# Editing a minibinder against ribosome-binding factor A

The target is ribosome-binding factor A from Bacillota.

Target sequence: MKKVRTDRISEEIKRELAQIVPGRIKDPRVTGLVSITAVEVTNDLSYAKVYVTRYGNQTQEEKDSLLKGLEKASGFIRGELGKNIKIRHVPQLLFTLDTSLEYGAKIDSLINKVKEPKDESNNGHSEDN

Starting binder: DEEEIRRLMRDIEEAVDRENVRLAKYLLNIMDQYLLANPDADPEYFRFYRRIKRRYERLKRRQ

Computed backbone of the complex, before any changes:
Amino acid sequence: MKKVRTDRISEEIKRELAQIVPGRIKDPRVTGLVSITAVEVTNDLSYAKVYVTRYGNQTQEEKDSLLKGLEKASGFIRGELGKNIKIRHVPQLLFTLDTSLEYGAKIDSLINKVKEPKDESNNGHSEDN
Amino acid sequence: DEEEIRRLMRDIEEAVDRENVRLAKYLLNIMDQYLLANPDADPEYFRFYRRIKRRYERLKRRQ
Repeated sequence: MKKVRTDRISEEIKRELAQIVPGRIKDPRVTGLVSITAVEVTNDLSYAKVYVTRYGNQTQEEKDSLLKGLEKASGFIRGELGKNIKIRHVPQLLFTLDTSLEYGAKIDSLINKVKEPKDESNNGHSEDN
Repeated sequence: DEEEIRRLMRDIEEAVDRENVRLAKYLLNIMDQYLLANPDADPEYFRFYRRIKRRYERLKRRQ
């Protein structure tokens, strides 16, 4: 299967998951503004790696809890996915957190703090310099 | 909830204002999926999304 076809299937799965995951899961660990950032399917469609995120700042325990809730709901999610996508076999779902942009936003915050050092930061900090 | 969505909308606008394309893209994906999952959400949210998406696309082209 060529990369173009797996990309199309990945986008279709992502679109369907974006409706199912934030709106139809009843597990209390799956709450808030949950979003699907990417889906990567294997060439044989056996597995789909589903990258998820949740808006806002969260502890590691809250992030782990989200993944556990998604894993427990995976049978339900696959069932819903199969209703709407024309594929012979619904892949197994492997949920992982997308923290790449969380690091970027966190680093931007740290950079702003560092640019205003406590001693020689007079011109570089507090006031817009 | 409604407070959280309004906070997201403010964060999107701030990211676009600061020309942070990467953060804006990330937050817009969250907003897009919220609207996809909630077709009867407040029409104001859809109007905001269309407006800010245009600003984001213009910003992206300049980079």

All structures and changes in binding described here are computed predictions, not measurements.

## Mutant 1: N29Q and Q33A

On the binder's second helix, N29 and Q33 both hydrogen-bond to target S35 and the backbone of I36, and Q33 also packs against A18. Set against the starting design, this mutant is predicted to bind far more weakly, with no reliable pose. Lengthening one amide side chain and removing the other probably disrupts their hold on the target's strand.

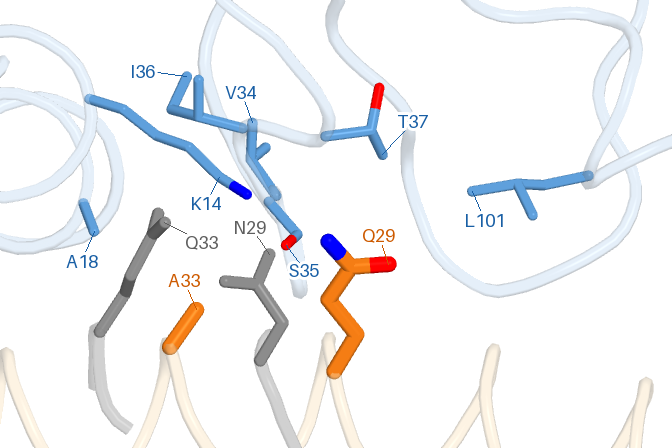
Q33A and N29Q near target A18, S35 and I36, with old side chains in gray, new ones in orange and target residues in blue. Each close-up shows one of several predicted models, with close polar atoms joined by dashes; a bond that most other predictions lack is treated as absent in the text.

## Mutant 2: L8M and Q33M

Binder L8, on the first helix, packs against target Y55 and hydrogen-bonds to it through its backbone, while Q33 bonds to S35 and I36. In silico, the pair looks like a downgrade. M8 adds contact with target L33 and M33 keeps the packing, but position 33 loses its hydrogen bonds, as does the backbone of binder R7. The missing amide is a plausible cause, though L8M may contribute.

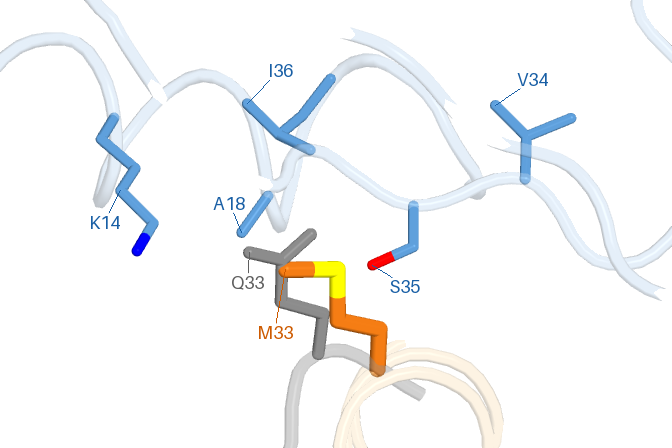
Q33M beside target A18, S35 and I36.

## Mutant 3: D11N

D11, on the binder's first helix, hydrogen-bonds to target Y55. The replacement decreases predicted affinity. N11 keeps that bond, but the binder shifts, losing the backbone bonds from R7 and L8 to Y55 and the bond from N29 to target S35. A charged carboxylate may hold the tyrosine in place better than a neutral amide.

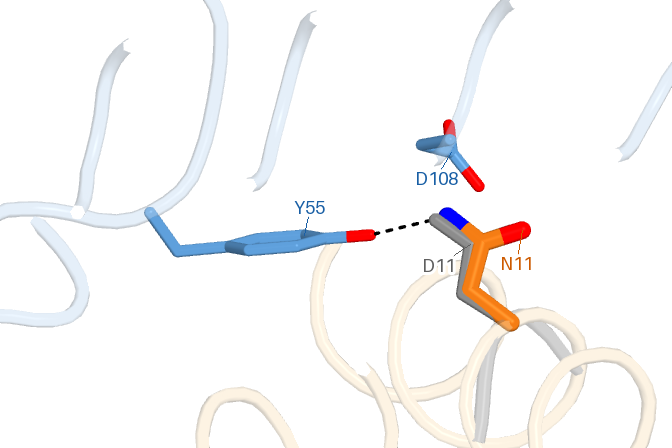
D11N near target Y55 and D108, with the old binder laid onto the new pose.

## Mutant 4: Y56F

Binder Y56 sits on the third helix and has no lasting contact with the target. With phenylalanine there, binding is expected to stay about level. F56 also stays off the interface, so the hydroxyl seems to matter little. The starting design is kept.

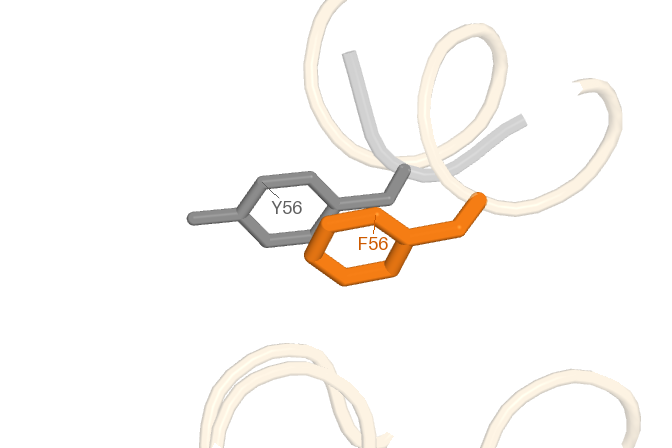
Y56F, with no target residue close enough to be drawn.

## Mutant 5: Y26E and I30L

On the binder's second helix, Y26 hydrogen-bonds to target T53 and packs against T53 and L101, while I30 rests on S35 and Y55. Compared with the best design so far, predicted binding is far inferior, and no dependable pose emerges. Trading a broad ring for a charge probably strips away useful packing, and leucine's different branching may add to the cost.

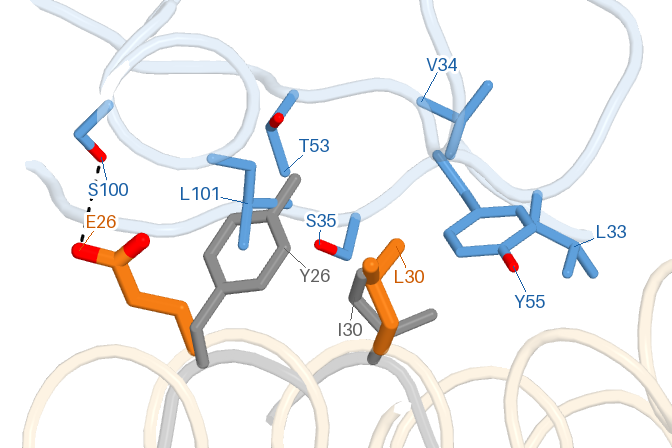
I30L and Y26E near target S35, T53, Y55 and L101.

## Mutant 6: I5M and L8R

On the binder's first helix, I5 touches target L33 and L8 lies against Y55. Computationally, this is a major downgrade, leaving the binder without a convincing placement. Arginine brings a charge into a largely hydrophobic patch, a likely problem, although its effect cannot be separated from that of I5M.

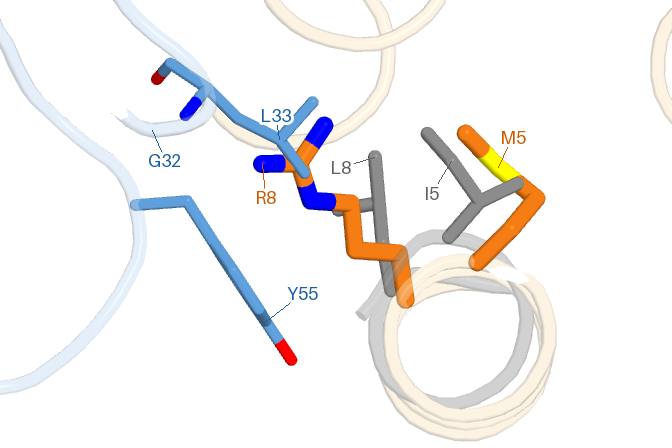
L8R and I5M near target L33 and Y55, with the mutant laid onto the earlier design's pose.

## Mutant 7: R7F

Binder R7 packs against target Y55 and bonds to it through its backbone. The replacement leaves predicted affinity essentially unchanged. F7 makes the same contacts, suggesting that arginine's charge is dispensable and a ring adds little. The starting design remains the best so far.

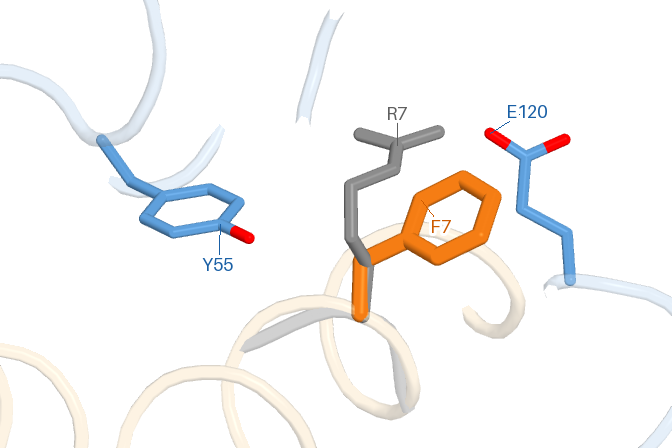
R7F near target Y55 and E120, with the old binder laid onto the new pose.

## Mutant 8: A37V

A37, near the end of the binder's second helix, only grazes target A18 and Q19. With valine in its place, binding is expected to increase. V37 packs against Q19, and binder L36 now reaches A18. The larger side chain probably fills spare room beside the target's helix, outweighing the loss of the contacts that binder I30 and Q33 make with S35 through packing and hydrogen bonding, respectively. A37V is carried forward.

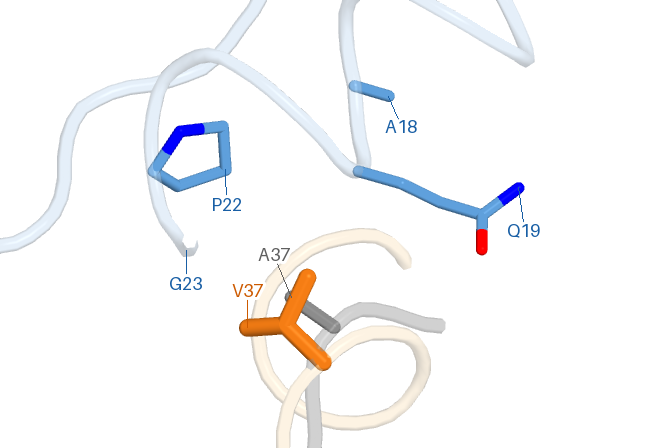
A37V beside target A18, Q19, P22 and G23.

## Mutant 9: D32Y and V37A

Binder D32, on the second helix, has no persistent target contact, while V37 packs against target Q19. Set against the best design so far, the mutant is predicted to bind less well. The pose shifts, Y32 finds no stable partner, A37 merely brushes the target, and binder L36 loses A18. This fits the value of valine at 37, though D32Y may also play a part.

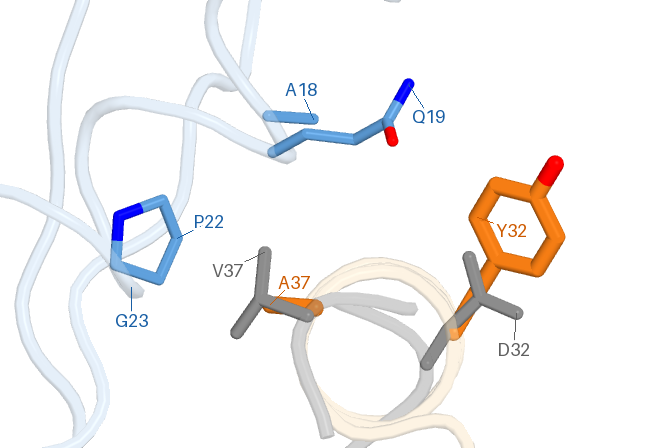
V37A and D32Y, with target A18, Q19, P22 and G23.

## Mutant 10: L27A and Q33L

Binder L27 packs against target Y55 from the second helix. Q33 packs against A18, S35 and I36 and bonds to the I36 backbone. In silico, this looks like a severe downgrade, with no trustworthy pose. Alanine probably leaves a gap beside Y55, and leucine cannot supply glutamine's hydrogen bond, so either replacement could be responsible.

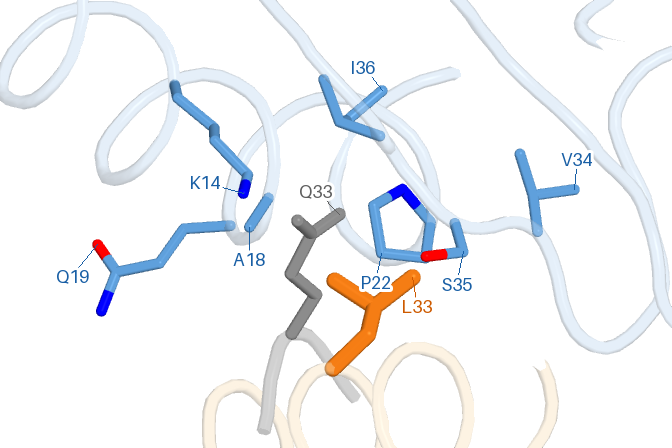
Q33L near target A18, S35 and I36.

## Mutant 11: N20I

N20 lies in the loop between the binder's first two helices and now makes only glancing contact with target D108. The replacement sharply decreases predicted affinity, and the binder has no well-defined pose. So faint a contact hardly explains this. Asparagine may instead support the turn or cap the next helix, jobs that suit isoleucine poorly.

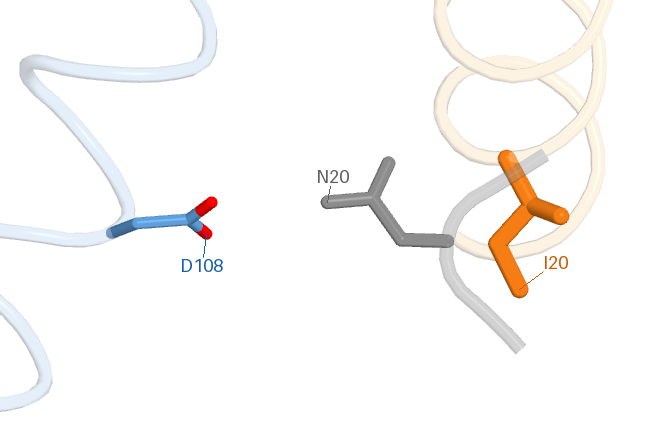
N20I near target D108.

## Mutant 12: R7S and L23Y

Binder R7 packs against target Y55, while L23, early in the second helix, scarcely reaches L101. With both replacements, binding is expected to increase. The pose shifts, and S7 bonds to Y55 through both side chain and backbone. Y23 packs against target A105 and K106, and binder Y26 gains contact with E102. A small polar partner for Y55 and a longer reach to the target's helix could each help. Both replacements are carried forward.

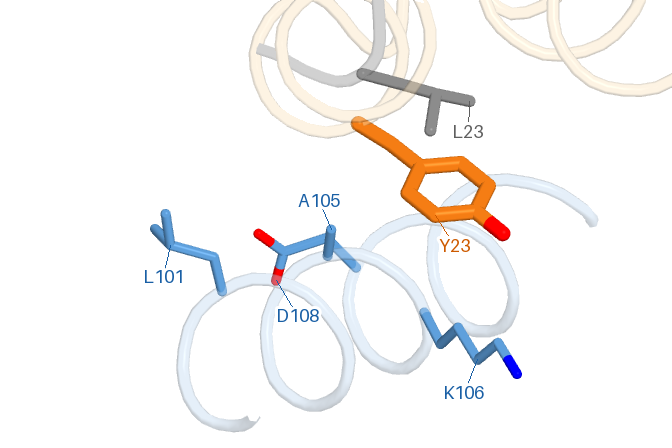
L23Y beside target L101, A105, K106 and D108.

## Mutant 13: I30L and R62N

Binder I30 now packs against target T53 and Y55, and R62, at the end of the third helix, just brushes E127. Against the best design so far, predicted binding is inferior. L30 keeps Y55 but touches S35 instead of T53, and N62 has no lasting contact. Isoleucine's shape probably fits better, though losing arginine's charge could also matter.

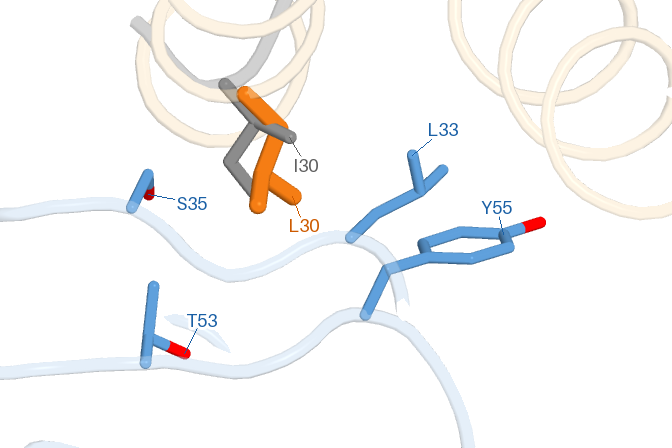
I30L among target L33, S35, T53 and Y55.

## Mutant 14: Q33H and L36G

Binder Q33 packs against target A18 and S35 and bonds to the I36 backbone, while L36, a turn further along, covers A18 and Q19. The computed result is a downgrade. H33 keeps the bond and adds packing on P22 and I36, G36 hardly reaches Q19, and a shifted pose brings binder I30 against target L33 and S35. The contacts give no clear explanation, although histidine's rigid ring may seat the helix less favorably.

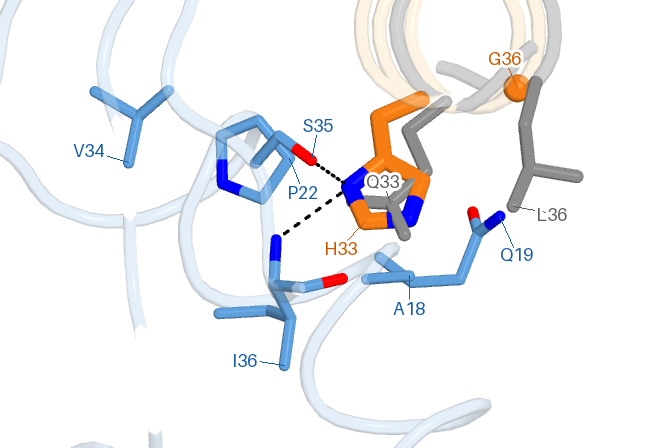
Q33H and L36G near target A18, Q19, P22, S35 and I36.

## Mutant 15: I30E

Binder I30 sits in the middle of the interface, against target T53 and Y55. Replacing it with glutamate greatly decreases predicted affinity and leaves no credible pose. This single replacement isolates the position, and the likely cost is burying a charge where a hydrophobic side chain fits.

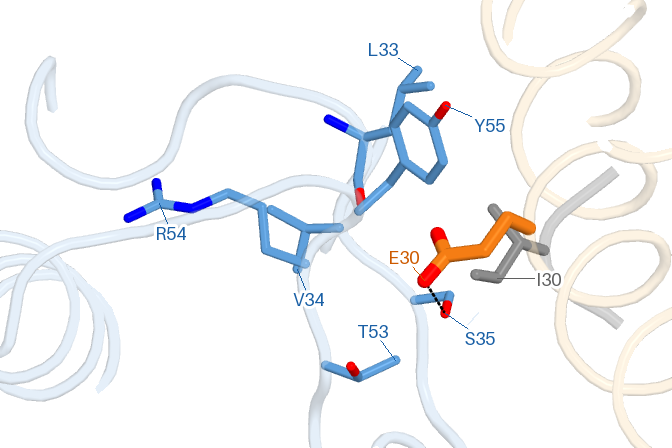
I30E near target S35, T53, R54 and Y55.

## Mutant 16: L8F and I30P

Binder L8 packs against target L33 and Y55, with a backbone bond to Y55, and I30 meets Y55 from the neighboring helix. With these replacements, binding is expected to fall steeply, and no reliable placement is found. Proline probably distorts the second helix, while phenylalanine may crowd the space that leucine fills.

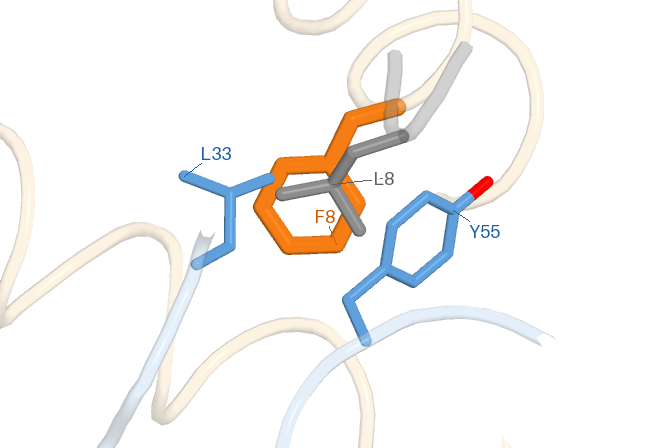
L8F beside target L33 and Y55.

## Mutant 17: Y34F and L36G

On the binder's second helix, Y34 packs against target L33, and L36 against A18 and Q19. Set against the best design so far, this mutant is predicted to bind better, and both replacements are kept. F34 stays on L33, G36 only skims Q19, and binder Y23 loses target K106, so the contacts do not account for the gain. Dropping a hydroxyl beside a hydrophobic residue may help. L36G also appears in the weaker mutant 14, which casts suspicion on Q33H there, but glycine is never tested alone.

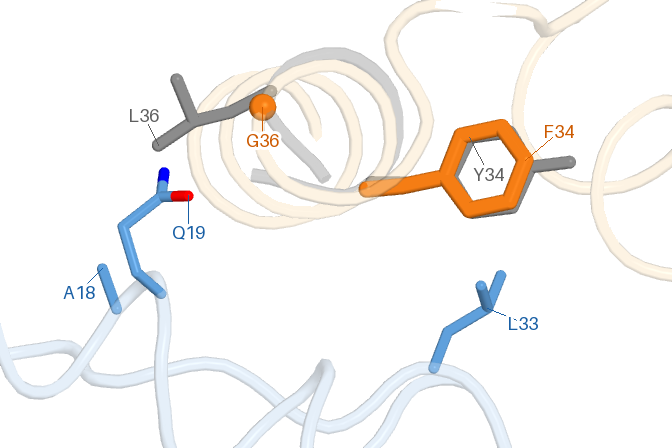
L36G and Y34F near target A18, Q19 and L33.

## Mutant 18: I30R and F34M

Binder I30 packs against target T53 and Y55, and F34 against L33. In silico, the pair is a large downgrade, with no convincing pose. Arginine probably suffers from the same charge burial as glutamate at position 30, and exchanging a ring for flexible methionine may loosen the packing further.

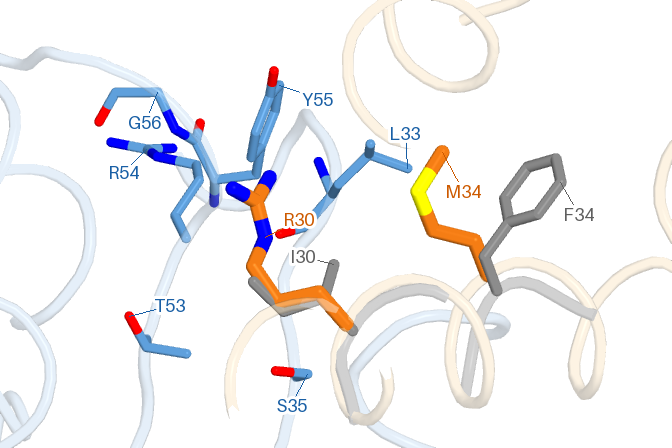
I30R and F34M near target L33, T53 and Y55, with the mutant laid onto the earlier design's pose.

## The final design

The best design overall is mutant 17, which carries R7S, L23Y, Y34F, L36G and A37V. It is predicted to bind far better than the starting design, and its interface is modelled with confidence.

Final binder: DEEEIRSLMRDIEEAVDRENVRYAKYLLNIMDQFLGVNPDADPEYFRFYRRIKRRYERLKRRQ

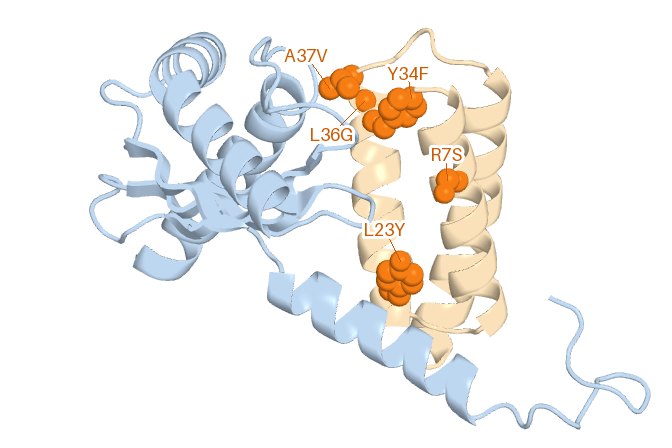
The whole final complex, with the target in pale blue, the binder in pale orange and side chains that differ from the start as orange spheres.

## What this target wants from a binder

The predictions favor a binder that surrounds target Y55 and L33. Binder L8, L27 and I30 supply hydrophobic packing on Y55, with E4 alongside, and F34 covers L33. Hydrogen bonds to Y55 come from S7, D11 and the backbone at positions 7 and 8. Position 7 accepts varied side chains, whereas position 11 prefers aspartate to asparagine and position 30 does best with isoleucine.

Along the target's strands, the favored designs keep the amides of binder N29 and Q33 bonded to the I36 backbone, and the Y26 ring against T53. At one edge of the site, binder V37 improves on alanine, packing against target Q19, P22 and G23. At the other, binder Y23 meets A105 and R22 forms a salt bridge with D108.

The predictions argue against charge or proline at binder position 30, isoleucine in place of the loop's N20, and giving up Q33. Changes to L8, Y26 and L27 also look risky, although these, like the Q33 replacements, are only tested in pairs. Extra contacts alone are no guarantee of better predicted binding.